Designing an antibody Fv against ribosomal protein uS10c

The target is small ribosomal subunit protein uS10c: MASNQQLKIRIQLRSYDSSLLENSCEQIIEAAKRTDATAVGPIPLPTKKKIYCVLRSPHVDKDSREHFEIRVHRRIIDLYLPSSKTIDTLTRLDLPAGVDVEVKL

The starting Fv is: VH: EVQLVQSGAEVKKPGSSVKVSCKASGGSSDIEVISWVRQAPGQGLEWMGGIVPVFDLANYAQKFQGRVTITADESTSTAYMELSSLRSEDTAVYYCARSYLGGHVLDSWGQGTLVTVSS VL: NFMLTQPHSVSESPGKTVTISCTRSSGSIISSNIYWYQQRPGSAPTTVIYRNTQLASGVPDRFSGSIDSSSNSASLTISGLKTEDEADYYCQSLDSSLNTFVFGGGTKLTVL

Structure prediction before any mutation:
């Protein structure tokens, strides 16, 4: 008998919009519940910051520069014992453009 | 970093079948989806179906349901597409392409396999 | 299910701007993401735009993607046209109800 019932899928979600991220996590957890897979999470990861420096005018002036900060929120969901129905449901998900998803074993 | 290498060109008679292979190299821990897309001469791209090899879970475009079979051999990292009951309209370049489970972009493409159906 | 409709061809001079449309036949354009591919003659397609607006790695920022819900369409815009941009362009989306990928018919871009 194969031991793939110990199989874990890790889903990592990232977004600059925390409400999009929360909604996306809910969709994944509901998909797991509907297909009898066990979901653990969402587990928040440290928020990453990306800082940008832009010029206000076409002429360069040290005092006219601005710094912009973008926060990237991150969550992990672990799915245990996913069935083929669980995988099929995940292939149908089309999360909004602002949410990036990685799915790993 | 993933490379997709397909089998060579084939010439087939109407009514026969063709089986094209697609070997993936440079794998990762991501769960892959291998899609098959064809392109008739001078025409656009047409999705035929795909497979999640690690789960042996295939899905097909309705147009090809019943004529196409997509399989995978995970031990060799190779996917296969078999198209039966060939007609002259099936003359095309057949591509395999990869996405990941959770993403829908086809971010790596094979070199293409020309299948010519002629009497 | 739905179709994605593109103009068959567009042309424009070097240095100018062109827009290639991708119109969804049924259901809302915002219900799924749009991806854009470039295909040069004799080559496999390569990705230009991810998820409506995100540039693929190595793609010049003169390429951009957008969505217009009022016309139920996506657009690929190329500014500062160069002769190297001459290619076929395809939009693609997921039909989640059928779990299928849908391609547009393709647009041949000619740079005169």
């Amino acid at each position: 008998m194969a031991s793939n019932q110990q199989l874990k899928i890790r889903i990592q979600l990232r977004s600059y919009d925390s409400s999009l991220l929360e909604n996306s996590c809910e969709q994944i957890i509901e998909a797991a519940k509907r297909t009898d897979a066990t979901a653990v999470g969402p587990i928040p990861l440290p928020t990453k910051k990306k800082i940008y420096c832009v010029l206000r005018s076409p002429h360069v002036d040290k005092d006219s520069r601005e710094h912009f900060e973008i926060r990237v929120h991150r969550r992990i969901i672990d799915l245990y014992l996913p069935s083929s129905k669980t995988i099929d449901t995940l292939t149908r998900l089309d999360l909004p453009a602002g949410v990036d998803v990685e799915v790993k074993l | 970093e993933v490379q997709l290498v397909q089998s060579g060109a084939e010439v087939k008679k109407p009514g026969s079948s063709v089986k094209v292979s697609c070997k993936a190299s440079g794998g990762s821990s991501d769960i892959e989806v291998i899609s098959w897309v064809r392109q008739a001469p001078g025409q656009g791209l047409e999705w035929m179906g795909g497979i999640v090899p690690v789960f042996d879970l295939a899905n097909y475009a309705q147009k090809f349901q019943g004529r196409v079979t997509i399989t995978a051999d995970e031990s060799t990292s190779t996917a296969y597409m078999e198209l039966s009951s060939l007609r002259s309209e099936d003359t095309a370049v057949y591509y395999c392409a990869r996405s990941y489970l959770g993403g829908h972009v086809l971010d790596s493409w094979g070199q293409g396999t020309l299948v010519t159906v002629s009497s | 299910n739905f179709m994605l409709t593109q103009p068959h061809s567009v042309s424009e001079s070097p240095g100018k701007t062109v827009t290639i449309s991708c119109t969804r036949s049924s259901g809302s354009i915002i219900s799924s993401n749009i991806y854009w591919y470039q295909q040069r003659p004799g080559s496999a397609p390569t990705t230009v735009i991810y998820r409506n607006t995100q540039l693929a790695s190595g793609v010049p920022d003169r390429f951009s993607g957008s969505i217009d819900s009022s016309s139920n369409s996506a657009s690929l815009t190329i500014s500062g046209l160069k002769t190297e941009d001459e290619a076929d362009y395809y939009c693609q989306s997921l039909d989640s109800s059928l779990n299928t990928f849908v391609f547009g018919g393709g647009t041949k871009l000619t740079v005169l």

The site on the target spans a helix from Ser84 to Arg92, a loop around Asp94 and a strand from Asp100 to Lys104, along with terminal Leu105 and nearby Gln6 and Ile9. Binder residues carry H: or L: for the heavy or light chain, and target residues have no prefix. Numbering runs sequentially along each chain. All structures and outcomes here are computed, and none has been confirmed by experiment.

Variant 1. Q: Does L:L98Q leave the Fv binding better or worse than the starting design, our first incumbent? A: Neither; predicted binding is about equal. Leucine and glutamine alike only graze Arg92 from CDR-L3, so polarity seems to matter little here. The incumbent stays.

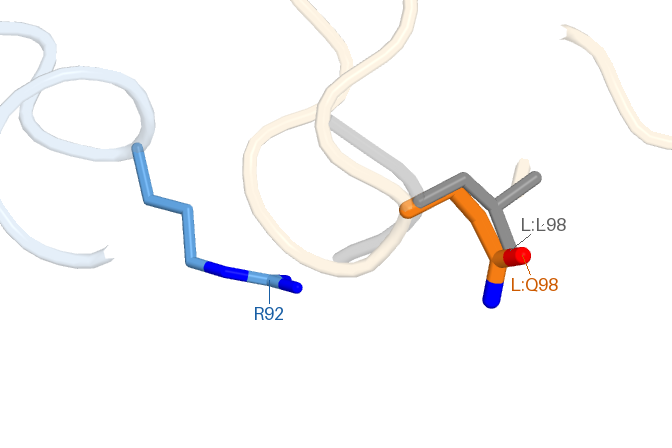
L:L98Q beside Arg92, with the old side chain gray, the new one orange and the target's residues blue. Each close-up shows one of several predicted models, with close polar atoms joined by dashes; the text counts only contacts that most of the models share.

Variant 2. Q: Would you expect H:S29D/L:S32N to help the Fv engage the target? A: Yes, it is predicted to help greatly. In CDR-H1, H:Ser29 makes a backbone hydrogen bond with Leu105, whereas H:Asp29 pairs its negative charge with Lys104. In CDR-L1, the longer L:Asn32 hydrogen-bonds to Asp94, which serine scarcely reaches. L:Arg51 also gains a salt bridge with Asp100 and moves its hydrogen bond from the backbone of Val99 to that of Ala97. Neither mutation can be credited alone, and both carry forward.

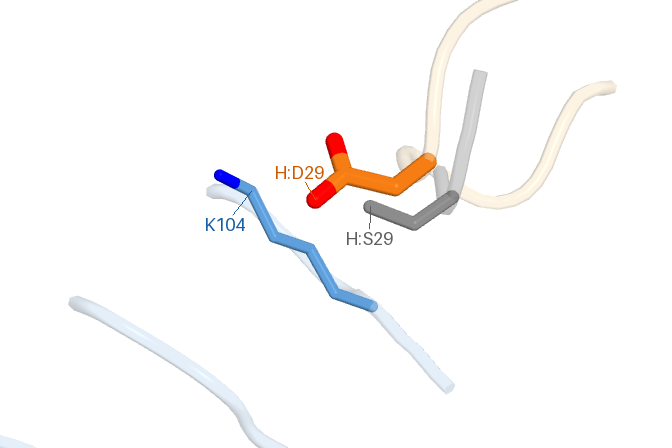
H:S29D beside Lys104.

Variant 3. Q: If you try H:I31V/L:Q54F, what do you anticipate? A: A predicted improvement. The smaller H:Val31 gives up Ile9 but keeps the backbone hydrogen bond with Val103 and the packing from Val103 to Leu105. L:Phe54 loses glutamine's hydrogen bond to the Ala97 backbone. Elsewhere, H:Val52 meets Ile87 and H:Asp30 stops packing against Lys104. These contacts do not clearly explain the gain. Both mutations join the incumbent.

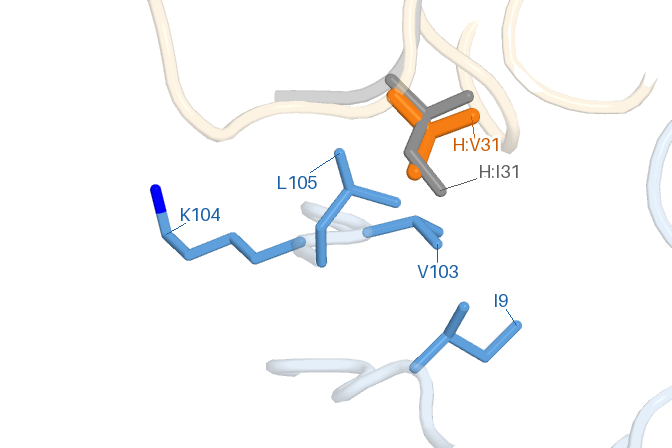
H:I31V with Ile9, Val103, Lys104 and Leu105.

Variant 4. Q: Is H:H104Y expected to keep, gain or lose binding? A: It is expected to lose binding. In CDR-H3, H:His104 hydrogen-bonds to Asp94 and to the backbone of Thr91 and Leu93. Tyrosine adds packing and reaches the Leu90 backbone but drops the Asp94 bond. The larger ring may suit the end of this helix less well, and histidine stays.

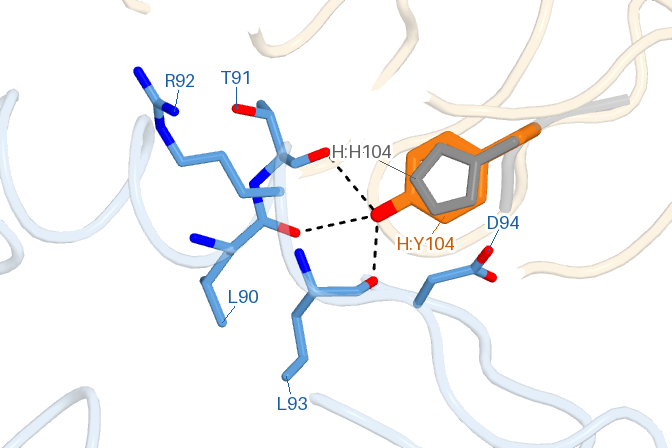
H:H104Y against the stretch from Leu90 to Asp94.

Variant 5. Q: Tell me, does H:V31Y compromise binding? A: Yes, severely, in the prediction. The variant has no reliable bound arrangement, so its contacts are unknown. H:Val31 lies closely against the target's last strand, bonded backbone to backbone with Val103, and there is probably too little room for tyrosine. Valine stays.

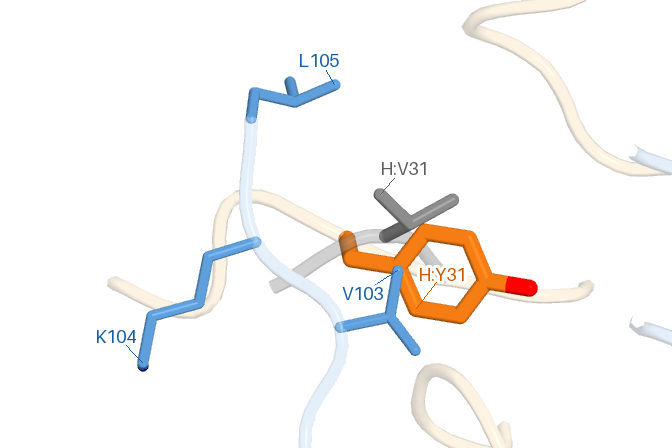
H:V31Y laid onto the incumbent's pose, with Val103, Lys104 and Leu105.

Variant 6. Q: Suppose L:N52R/L:L94Q is present. Does the Fv become a poorer binder? A: Yes, a far poorer one is predicted, and it cannot be placed on the target with confidence. In the incumbent, L:Asn52 only brushes Ala97, while L:Leu94 rests against Arg92 and Asp94. Losing leucine's nonpolar surface could be costly, as could adding a bulky arginine. Neither mutation is kept.

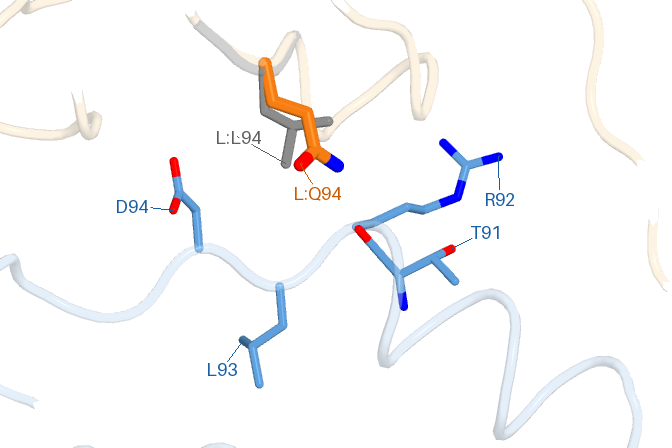
L:L94Q laid onto the incumbent's pose, with Thr91 through Asp94.

Variant 7. Q: Is binding better or worse with H:L57I/L:S97T? A: Neither; modelled binding looks about equal. In CDR-H2, isoleucine keeps leucine's contact with Ile87 and trades Asp88 for Ser84. L:Thr97, like serine, bonds to Arg92 through its backbone, which may explain the tolerance. The incumbent is unchanged.

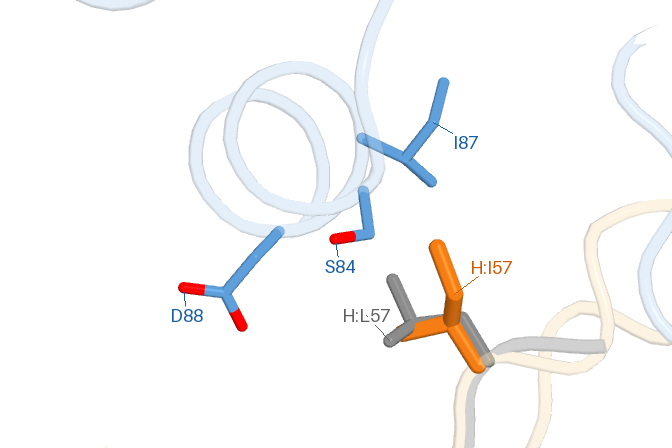
H:L57I with Ser84, Ile87 and Asp88.

Variant 8. Q: Would you expect L:R51F/L:N52S to help? A: No, it is predicted to hinder engagement badly, and no trustworthy complex emerges. Phenylalanine can supply neither the salt bridge of L:Arg51 to Asp100 nor its hydrogen bond to the Ala97 backbone. That is a plausible cause, although the accompanying change at lightly engaged L:Asn52 may contribute. Both mutations are dropped.

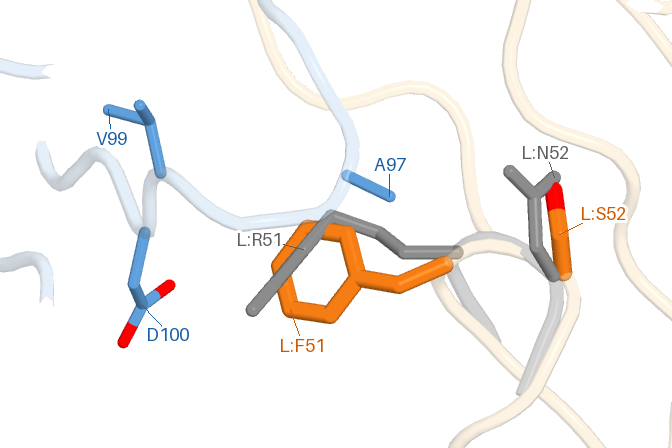
L:R51F/L:N52S laid onto the incumbent's pose, with Ala97, Val99 and Asp100.

Variant 9. Q: What outcome do you anticipate from L:L94V? A: A steep decline in predicted binding, with no dependable pose. Valine is still hydrophobic, but it is shorter and branches nearer the backbone, so it may miss the surface that leucine covers on Arg92 and Asp94. Together with variant 6, this suggests that leucine's particular shape matters, and it stays.

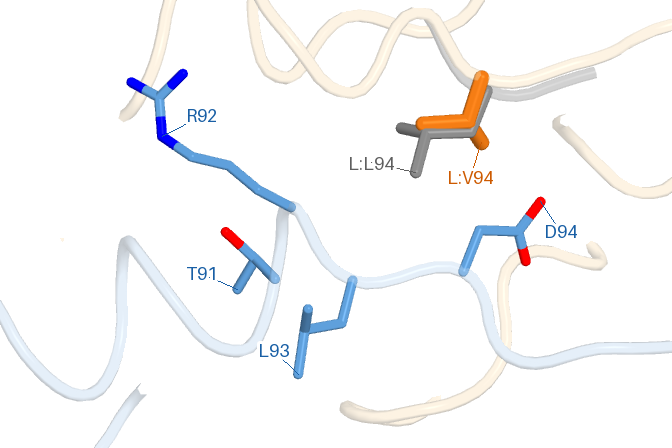
L:L94V with Thr91 through Asp94.

Variant 10. Q: Should H:G102R/L:L98V keep, gain or lose binding? A: It is expected to lose binding. H:Gly102 hardly meets Val101, whereas arginine bonds to the backbone of Leu90, Thr91 and Leu93 and lies against Leu93, Leu95, Val101 and Val103. However, H:Leu101 loses Leu90 and Thr91, and H:Val52 loses Ile87. A large charged group among nonpolar residues may cost more than it brings. L:Val98 remains peripheral, though L:Ser96 gains packing against Arg92. The pair is set aside.

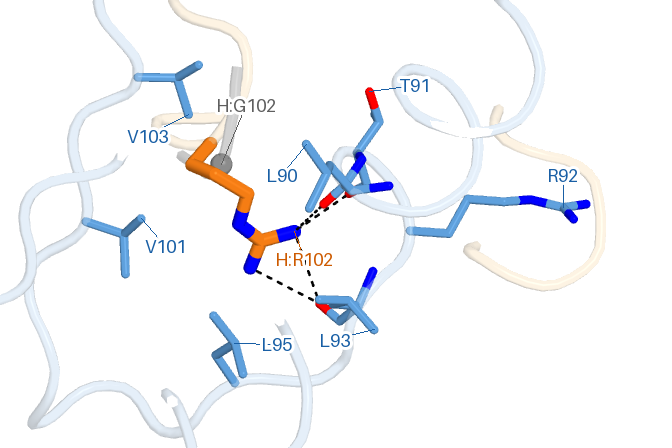
H:G102R with Leu90 through Leu93, Leu95, Val101 and Val103.

Variant 11. Q: Does H:V31T/H:F55I compromise binding? A: Yes, predicted binding falls sharply, and the Fv's placement becomes uncertain. Threonine puts a hydroxyl where valine packs along Val103 to Leu105, and isoleucine removes the ring that covers Gln6, Ile9 and Ile87. Either could spoil hydrophobic packing, and neither is kept.

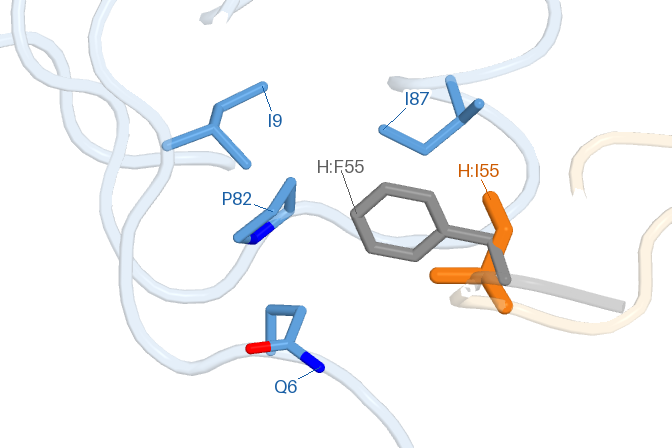
H:F55I laid onto the incumbent's pose, with Gln6, Ile9, Pro82 and Ile87.

Variant 12. Q: Suppose the Fv carries H:D29S/H:V31I. Is it a poorer binder? A: Yes, it is computed to be poorer. Serine gives up the Lys104 salt bridge and the backbone bond with Leu105, while isoleucine regains Ile9. Both restore starting residues, so at least one of these positions appears to contribute to the earlier gains. The incumbent stands.

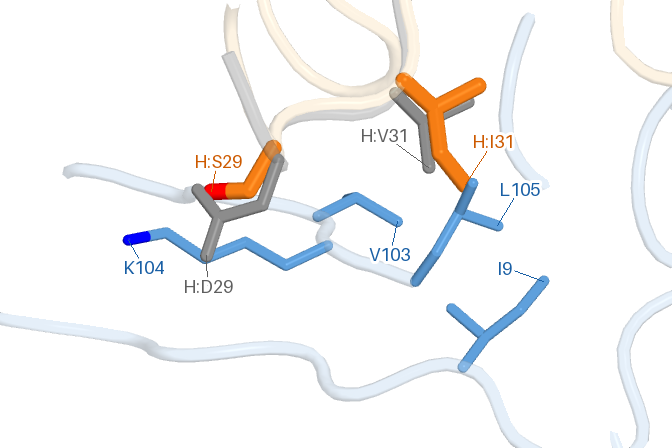
H:D29S/H:V31I with Ile9, Val103, Lys104 and Leu105.

Variant 13. Q: Does H:D30E leave binding better or worse than the incumbent's? A: Better, by prediction. H:Asp30 forms a salt bridge with Lys104, whereas the longer glutamate packs against both Lys104 and Glu102. Either acid sits near the like charge of Glu102, and H:Asp29 loses its backbone bond with Leu105, so the benefit may come from packing. The mutation carries forward.

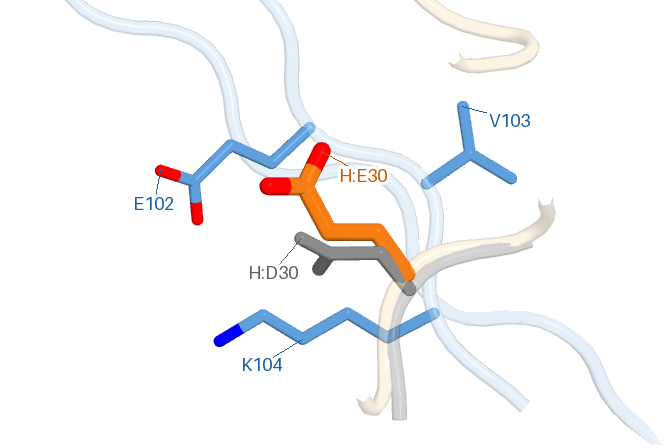
H:D30E with Glu102, Val103 and Lys104.

Variant 14. Q: Would you expect H:H104Y to help on this new incumbent? A: No, it is again predicted to hinder. Here histidine bonds to the Leu93 backbone and rests against Asp94. Tyrosine keeps these contacts and adds bonds to the backbone of Leu90 and Thr91. With no Asp94 hydrogen bond to lose this time, the contacts leave the repeated decline unexplained. Histidine stays.

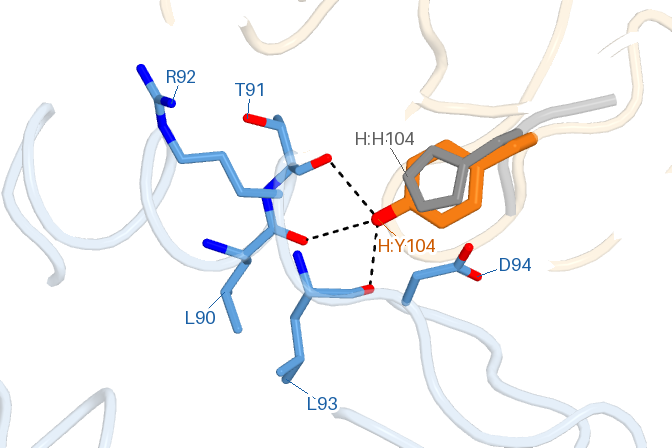
H:H104Y with Leu90 through Asp94.

Variant 15. Q: If you try H:F55Y/H:G102R, what do you anticipate? A: A large predicted decline. Tyrosine retains phenylalanine's contacts with Gln6 and Ile87, and arginine again reaches the backbone of Leu90, Thr91 and Leu93. Despite some gains nearby, H:His104 loses its Leu93 bond, H:Leu101 loses Thr91 and H:Val31 loses Lys104. Arginine may be displacing its neighbours, but it is never tested alone. Neither mutation is kept.

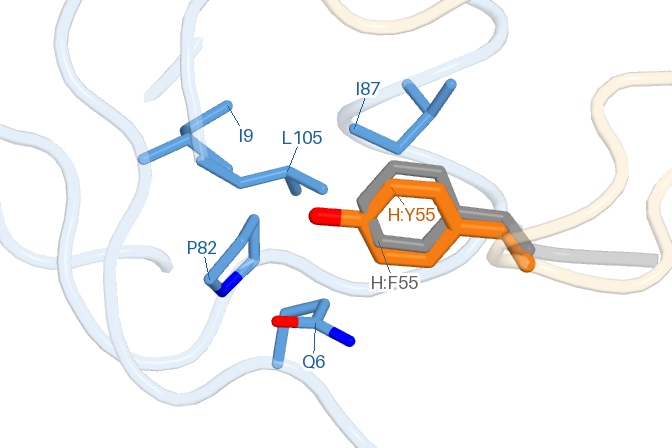
H:F55Y with Gln6, Ile9, Pro82, Ile87 and Leu105.

The best design is variant 13, which carries H:S29D/H:D30E/H:I31V/L:S32N/L:Q54F. Its interface is confidently modelled, and it is predicted to bind far better than the starting Fv.

Its sequence is: VH: EVQLVQSGAEVKKPGSSVKVSCKASGGSDEVEVISWVRQAPGQGLEWMGGIVPVFDLANYAQKFQGRVTITADESTSTAYMELSSLRSEDTAVYYCARSYLGGHVLDSWGQGTLVTVSS VL: NFMLTQPHSVSESPGKTVTISCTRSSGSIISNNIYWYQQRPGSAPTTVIYRNTFLASGVPDRFSGSIDSSSNSASLTISGLKTEDEADYYCQSLDSSLNTFVFGGGTKLTVL

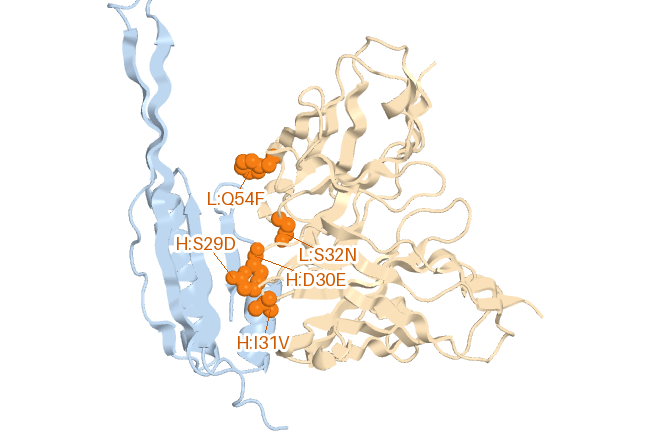
The whole final complex, with the target pale blue, the binder pale orange and side chains that differ from the start as orange spheres.

What does this target want from a binder? Along its last strand, the predictions favor acidic H:Asp29 and H:Glu30 around Lys104, and compact H:Val31 against Val103. Along the helix, the favored design offers hydrophobic H:Phe55, H:Leu57 and H:Leu101, with L:Asn99 bonding to Asp88 and Thr91. Around Asp94 it places hydrogen-bonding L:Asn32 and L:Asn33 beside H:His104 and L:Leu94, while positive L:Arg51 pairs with Asp100.

The predictions tolerate glutamine at L:98 and conservative changes at H:57 and L:97. They disfavor tyrosine at H:31 or H:104 and valine at L:94. On the weaker evidence of paired mutations, they also favor keeping H:Phe55 and L:Arg51 and avoiding arginine at H:102, where new contacts come with the loss of neighbouring ones.